The target was a bacterial DUF5615 domain-containing protein, possibly a single domain of a longer chain. Its binding site lay near the C-terminus, where a helix runs beside a strand that leads into the tail of the chain.

Target sequence: MTTIWVDAHLSPAIATWITITFSITALALRDLGLRDAEDAEIFQAAKAQGVILMTKDSDFVDLVDRLGSPPQIIWLTCGNTSNARLKEILSVTLPEALKLLRSGEALVEITGN

Starting minibinder, 81 residues: MVQLVFEDAKYGRRRRIDAPARIARRIIRYLREGRSRDLYRLLRREYREYEGVPYVRLNIREPREGSDELRDRRLVFFLIN

Backbone model:
Amino acid sequence: MTTIWVDAHLSPAIATWITITFSITALALRDLGLRDAEDAEIFQAAKAQGVILMTKDSDFVDLVDRLGSPPQIIWLTCGNTSNARLKEILSVTLPEALKLLRSGEALVEITGN
Amino acid sequence: MVQLVFEDAKYGRRRRIDAPARIARRIIRYLREGRSRDLYRLLRREYREYEGVPYVRLNIREPREGSDELRDRRLVFFLIN
């Protein structure tokens, strides 16, 4: 029952890779018709579906801080990275991050050098 | 107030370490200022025995501005490998 929505600033290929690699549902915002939606519209849609939003955008962190979860947030602050590097990062971090989110945490940040 | 969590990859035990106050302040400052290279060096110097672990999870609790009340816990996965 875990669904991740991948922000439009991230490649849709990341969503496909997450789906295959972790046997969960990950969907790109572009494929949901939300590519050009305002942050508030995306947040409300994500809230209604109770999903995890994977994003680089601190605006969603601000929204969840003010309005509460759902949605839950995976906040990526590791800078401009290739898809290959992001996959490496997620391969080592996402299993434990998902465990924490499933236990009730609203927000997980992933960062590094 | 920073707790570092290192996962033992081989046999599933976690190591939870409370950072001394001076180290905790530096961790929080480096995160706030985006000084990832400095944070990496600090972690490598102070927690060298864990250098084979791909990341550390930082459980951070800070006082709210102008209050004795603590913020909700901040959960940061910091890549160290």
């Amino acid at each position: 029952m875990t669904t991740i929505w991948v922000d439009a600033h991230l490649s849709p290929a990341i969503a496909t890779w997450i789906t295959i690699t972790f046997s969960i549902t990950a969907l790109a915002l572009r494929d949901l018709g939300l590519r050009d939606a305002e942050d508030a519209e995306i947040f409300q849609a994500a809230k209604a579906q109770g999903v995890i939003l994977m994003t680089k955008d601190s605006d969603f962190v601000d929204l969840v801080d003010r309005l509460g979860s759902p949605p839950q947030i995976i906040w990526l602050t590791c800078g401009n990275t290739s898809n290959a590097r992001l996959k490496e990062i997620l391969s080592v971090t996402l299993p434990e991050a998902l465990k924490l989110l499933r236990s009730g945490e609203a927000l997980v940040e992933i960062t590094g050098n | 107030m920073v707790q570092l969590v290192f996962e033992d990859a081989k046999y599933g035990r976690r190591r939870r370490i409370d950072a001394p106050a001076r180290i905790a302040r530096r961790i929080i400052r480096y995160l706030r200022e985006g000084r990832s290279r400095d944070l990496y060096r600090l972690l490598r110097r102070e927690y060298r025995e864990y250098e084979g672990v791909p990341y550390v999870r930082l459980n951070i609790r800070e006082p709210r501005e102008g209050s004795d009340e603590l913020r909700d816990r901040r959960l940061v996965f910091f890549l160290i490998n």

All structures and binding outcomes here are predictions, with no affinity measurements behind them. Substitutions are always in the binder, and residues numbered above 81 always belong to the target.

At the start, the binder's fourth strand paired with the target backbone at Glu109 and Thr111, and binder Phe77 lay between the target's helix and strand. Each candidate was built on, and compared with, the best design so far, called the reference.

The first candidate combined Tyr55→Trp and Leu75→Val, and predicted binding was stronger. Binder Trp55 kept the tyrosine's contact with target Val92 and exchanged Thr93 for Glu96, while Val75 left Leu100 and Val108 to rest against Glu109. The pose shifted too: binder Val76 took over the backbone bonds to Glu109 and Thr111, Phe77 moved to the target's tail, and Phe78 faced its helix. This new strand register may explain the gain, and the candidate became the reference.

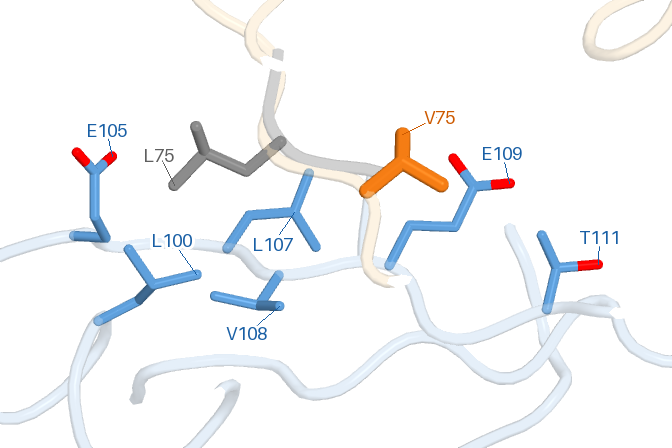
Leu75→Val near target Leu100, Val108 and Glu109, with the old side chain gray, the new one orange and target residues blue. In every panel, a dashed line is a polar contact in that particular model; the text goes by what most predictions agree on, which may be fewer bonds.

Tyr40→Leu with Phe77→Gln brought a large predicted loss. The binder's rings had covered the target's tail, Tyr40 at Asn113 and Phe77 at Thr111 and Gly112. Without them the binder could not be placed reliably, perhaps because it lost too much flat packing surface.

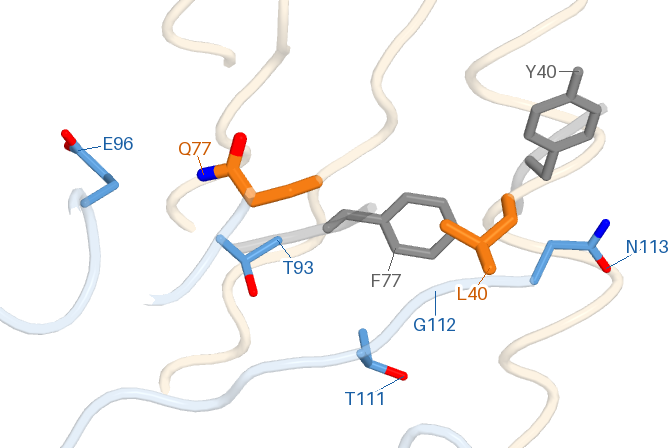
Phe77→Gln and Tyr40→Leu, overlaid on the reference pose, with target Thr111, Gly112 and Asn113.

Arg14→Gln and Arg74→Tyr left predicted binding essentially unchanged. Salt bridges to target Glu96 and Glu105, respectively, became hydrogen bonds, and the tyrosine also reached Leu100. Neither positive charge seemed essential, but the reference stayed.

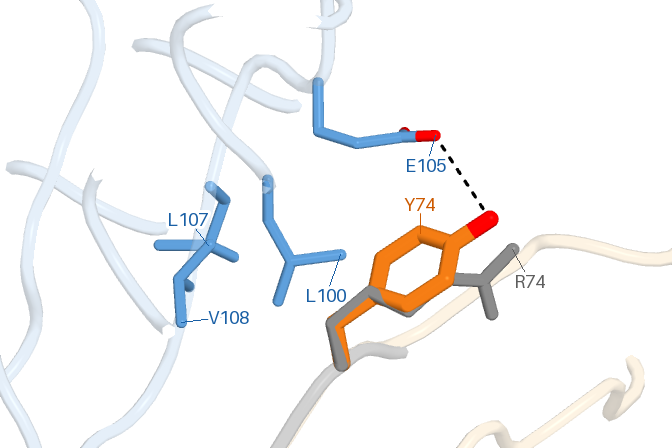
Arg74→Tyr beside target Leu100 and Glu105.

The next candidate, Arg37→Lys, Arg74→Pro and Phe78→Asn, was neither favored nor disfavored by the calculation. Binder Pro74 gave up the Glu105 salt bridge but added nonpolar contact with Leu100 and Val108. Asn78 covered less of the target helix than phenylalanine while adding a backbone bond to Asn113, and position 37 remained peripheral. These changes may have offset one another, and none was kept.

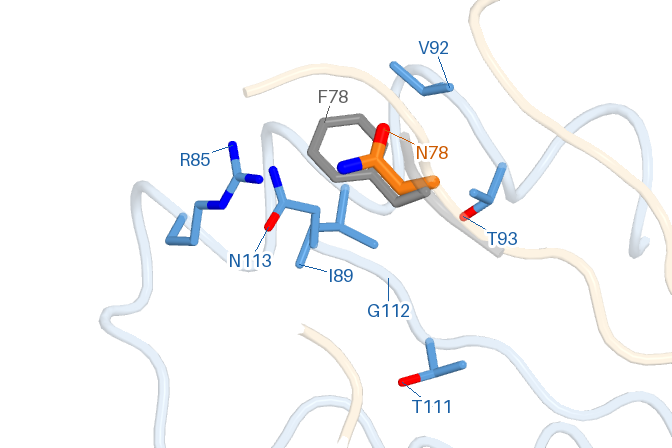
Phe78→Asn among target Ile89, Val92, Thr111 and Asn113.

With Arg73→Met, Val75→Lys and Phe78→Asp, predicted binding was much weaker, and no dependable pose emerged. Binder Arg73 and Val75 had both met target Glu109, the arginine through a salt bridge, and Phe78 had covered Ile89 and Val92. Burying a carboxylate on that oily surface would be costly, although its effect was not isolated.

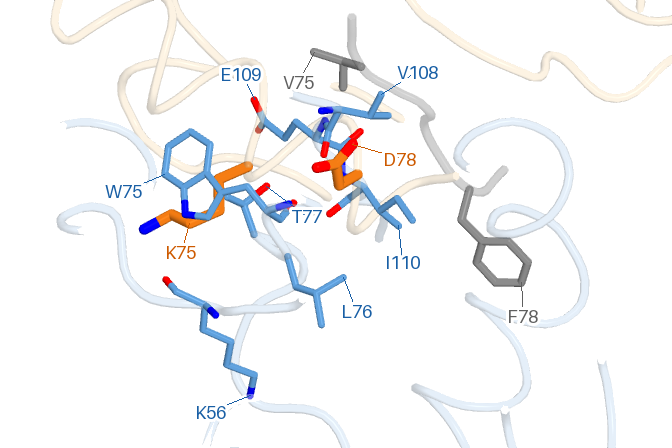
Phe78→Asp and Val75→Lys, overlaid on the reference pose, with target Val108, Glu109 and Ile110.

Arg14→Leu plus Leu31→Val was strongly disfavored by the calculation. Binder Leu14 lost the salt bridge to Glu96, while position 31, in the first helix, only grazed the target before and after. Since glutamine had been tolerated at 14, the contacts do not explain so large a loss.

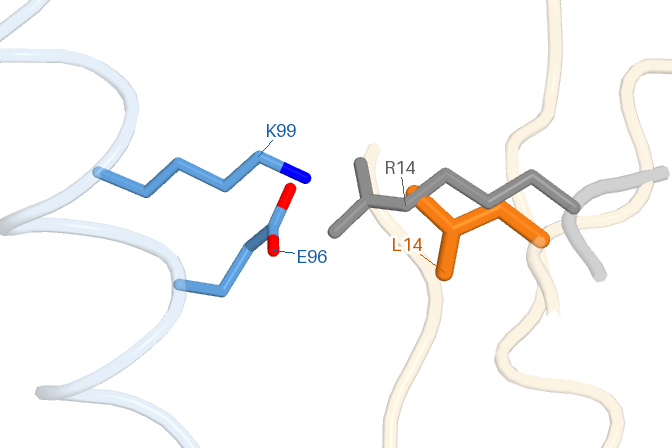
Arg14→Leu near target Glu96 and Lys99.

Val76→Ile and Phe78→Pro produced a predicted gain. Binder Ile76 retained valine's backbone bonds and its contacts with Thr93 and Glu96, and also reached Ala97 and Val108, plausibly filling the groove between helix and strand more fully. Pro78 covered less helix than phenylalanine but held Ile89 and Thr93 and lay against Thr111 and Gly112. Both substitutions entered the reference.

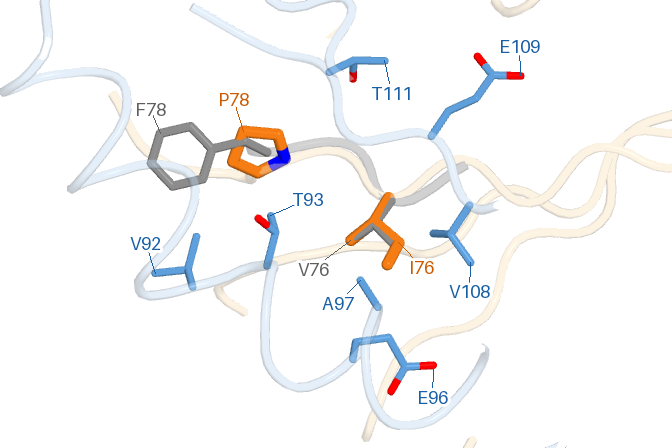
Val76→Ile and Phe78→Pro with target Thr93, Ala97, Val108 and Thr111.

Pairing Arg74→Tyr with Ile80→Pro weakened predicted binding. The tyrosine made the same contacts as when it was tolerated earlier. That points toward binder position 80, where isoleucine had leaned on Arg85, Glu88 and Val92 of the target helix and proline found no lasting contact.

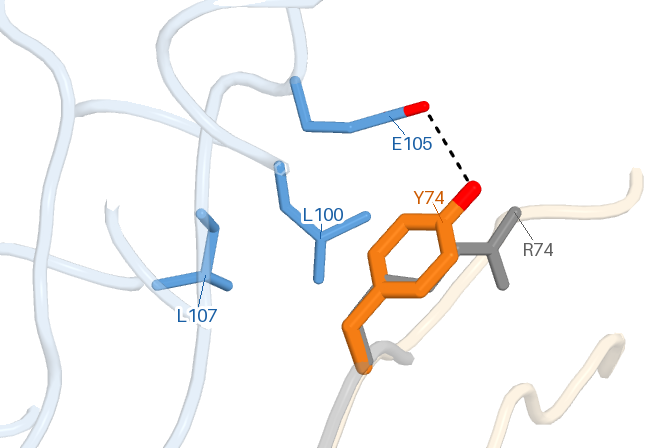
Arg74→Tyr beside target Leu100, Glu105 and Leu107.

Arg57→Glu and Phe77→Leu gave a predicted loss. Binder position 57 still touched Leu100, but its salt bridge to Glu96 became a meeting of two negative charges. Leu77 kept Thr111 and lost Gly112. Both repulsion and reduced coverage of the tail could have contributed.

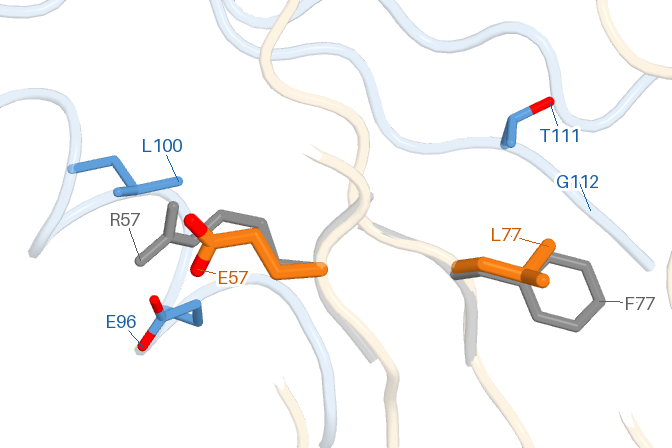
Arg57→Glu and Phe77→Leu with target Glu96, Leu100, Thr111 and Gly112.

After Arg14→Glu and Arg64→Lys, predicted binding was about the same. Binder Arg14 had been attracted to Glu96 and repelled by Lys99, and glutamate reversed those relationships, probably an even trade. Lys64 lost the arginine's salt bridge to target Asp65. Neither substitution was carried forward.

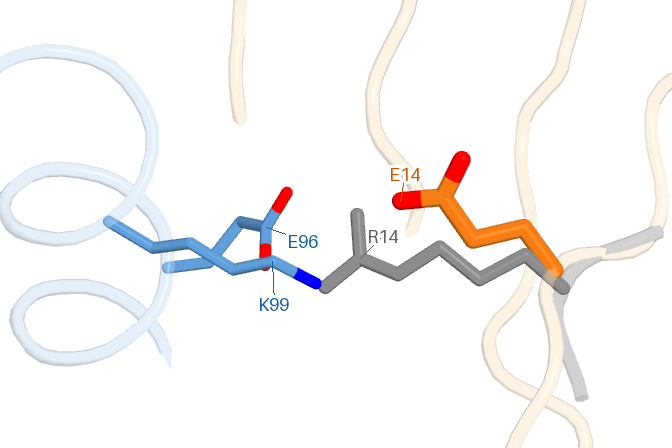
Arg14→Glu with target Glu96 and Lys99.

The candidate with Ser36→Glu and Arg57→Glu was disfavored by the calculation. Binder Glu36 extended the serine's contact with Gly112 to include Asn113, while Glu57 again put a negative charge beside Glu96 in place of a salt bridge. Two losses sharing that reversal made it the likelier cause.

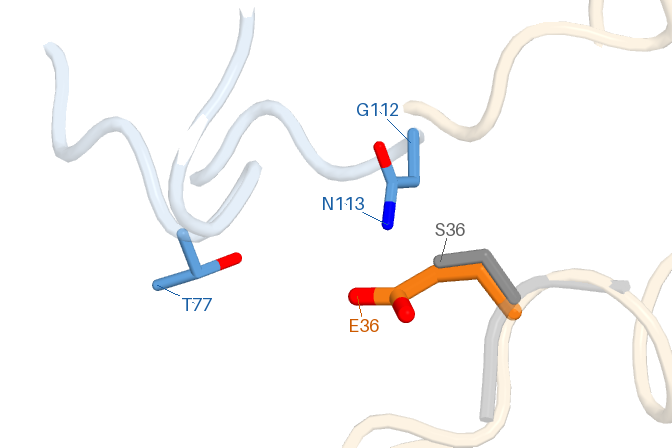
Ser36→Glu near target Thr77, Gly112 and Asn113.

Trp55→Arg, Arg74→Trp and Ile80→Glu made predicted binding far weaker. New salt bridges joined binder Arg55 to Glu96 and Glu80 to Arg85, and Trp74 spread over Leu100 and Val108. However, the salt bridges from binder Arg14 and Arg74 disappeared, along with Ile80's packing on the helix. Exposed charge pairs may have been a poor replacement for that packing, though the contacts leave the cause open.

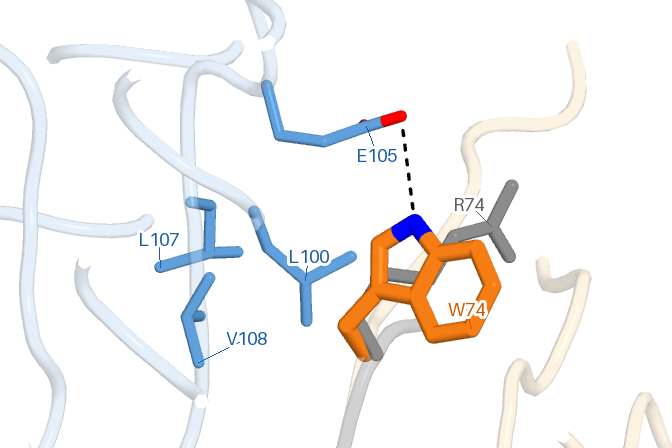
Arg74→Trp with target Leu100, Glu105 and Val108.

Ser36→Ile with Trp55→Ser made little difference to predicted binding. Binder Ile36 added contact with Asn113, and Ser55 replaced the ring's contact at Glu96 with a hydrogen bond to the Val92 backbone. A large ring at 55 appeared dispensable in this setting, but the reference was retained.

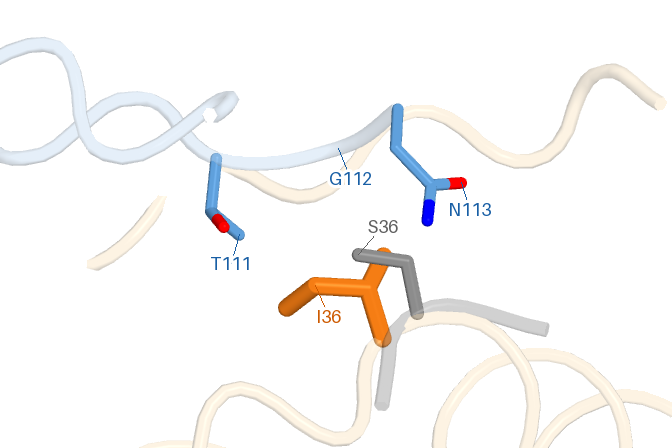
Ser36→Ile near target Thr111, Gly112 and Asn113.

Together, Ser36→Asp, Tyr50→Leu and Phe77→His were favored by the calculation. Where phenylalanine had simply rested on the tail, binder His77 hydrogen-bonded to Thr111 and the Gly112 backbone. Asp36 bonded to that backbone as well, and both touched Asn113. Position 50 had no persistent target contact in either form. Polar partners probably suited the tail's exposed polar groups, and all three substitutions passed into the reference.

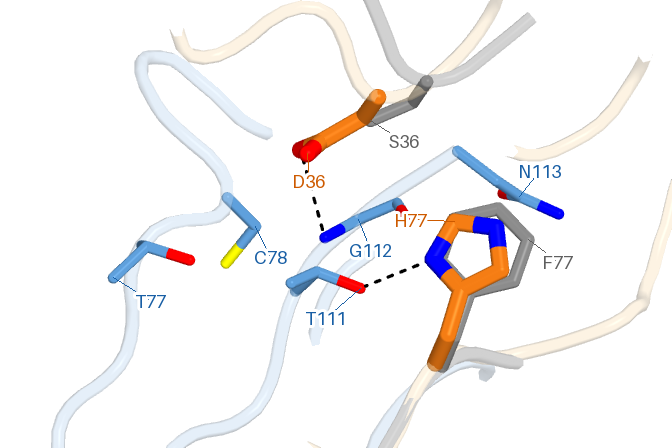
Ser36→Asp and Phe77→His with target Thr111, Gly112 and Asn113.

Tyr40→Arg, His77→Leu and Pro78→Phe led to weaker predicted binding. The pose shifted, sending binder Leu77 from the tail into the groove and Phe78 off the helix, much as in the starting register. Arg40 bonded to the tail's backbone but approached the positive Arg85, and salt bridges from binder Arg57, Arg64 and Arg73 vanished. Histidine and proline may have helped hold the strand in place.

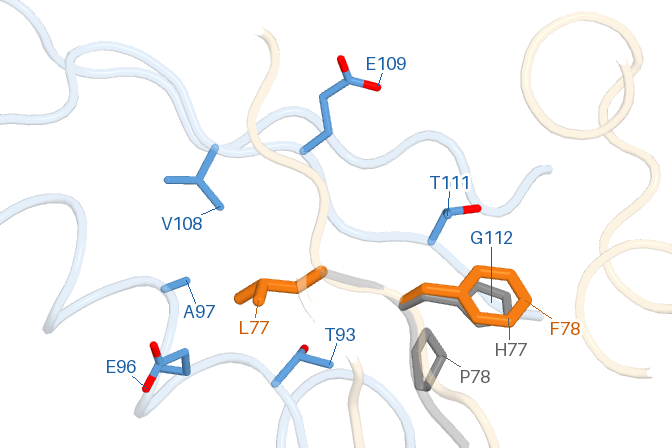
His77→Leu and Pro78→Phe with target Thr93, Ala97, Val108, Thr111 and Gly112.

Arg37→Ser and Ile76→Asp caused a steep predicted loss, leaving the bound arrangement uncertain. Binder Arg37 had only brushed Asn113, whereas Ile76 had filled the groove. A charge facing nonpolar Ala97 and Val108 was the more plausible culprit.

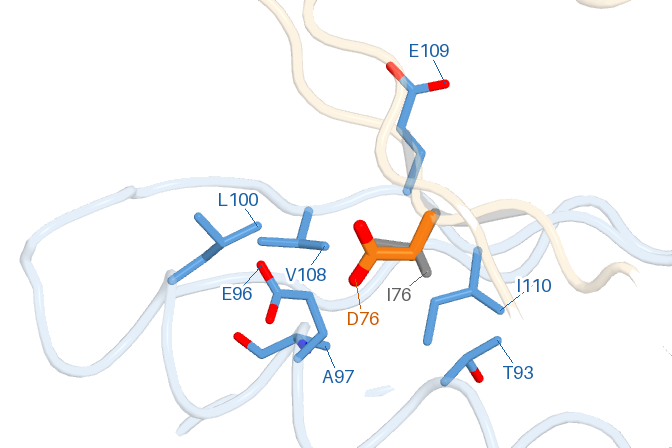
Ile76→Asp, overlaid on the reference pose, with target Thr93, Glu96, Ala97 and Val108.

For Asp36→Ala, Arg57→Ala and Arg74→Pro, predicted binding was much weaker. Neither alanine held contact with the target, so the binder lost Asp36's bond to Gly112 and Arg57's grip on Glu96 and Leu100. Pro74 again traded a salt bridge for packing, as in an earlier neutral candidate, which suggests that the shortened side chains mattered more.

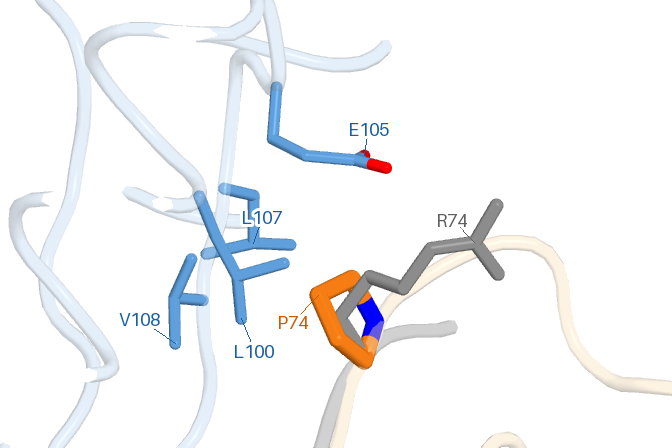
Arg74→Pro with target Leu100, Glu105 and Val108.

Pro54→Trp with Ile76→Ser was heavily disfavored by the calculation, and the complex could not be modelled with confidence. Binder Pro54 had touched Val92, where a bulky tryptophan might not fit. Serine was probably too small and polar to replace Ile76 in the groove. Either substitution could have been responsible.

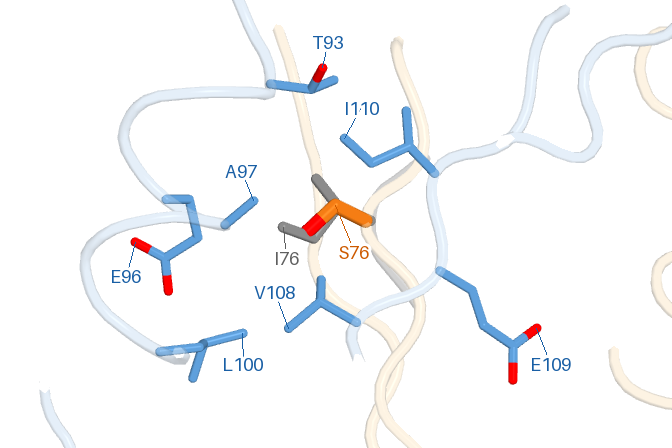
Ile76→Ser, overlaid on the reference pose, with target Thr93, Ala97 and Val108.

The best design overall carried Ser36→Asp, Tyr50→Leu, Tyr55→Trp, Leu75→Val, Val76→Ile, Phe77→His and Phe78→Pro. Its predicted binding was far stronger than the starting design's, and its interface was modelled with confidence.

Its sequence: MVQLVFEDAKYGRRRRIDAPARIARRIIRYLREGRDRDLYRLLRREYRELEGVPWVRLNIREPREGSDELRDRRVIHPLIN

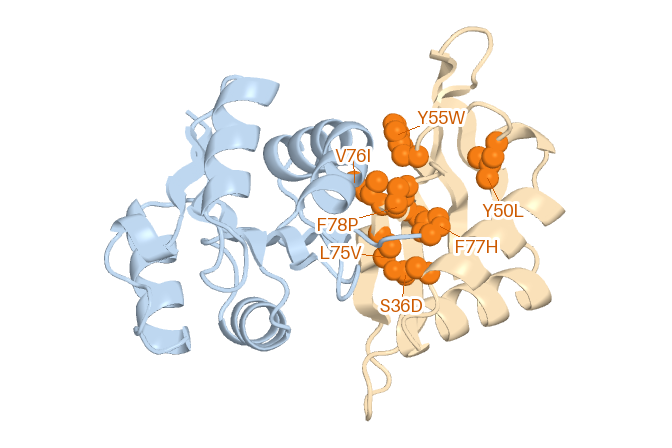
The whole final complex, with the target pale blue, the binder pale orange and side chains that differ from the start as orange spheres.

Against this target, the predictions favored a binder strand paired with the backbone at Glu109 and Thr111, with a branched nonpolar residue at binder position 76 reaching Ala97 and Val108. Binder Pro78 and Ile80 covered the target helix, and Arg57 supplied a positive partner for Glu96. At the target's tail, the favored combination was hydrogen-bonding Asp36 and His77 on the binder, with Tyr40 alongside.

Binder positions 14, 55 and 74 accepted quite different side chains in some combinations, though not in all. Because substitutions always came in groups, single-position lessons remain inferences. The predictions argued against a small polar or charged residue at 76, an acid or alanine at 57, proline or glutamate at 80, aspartate at 78, and removing the rings at 40 and 77 together.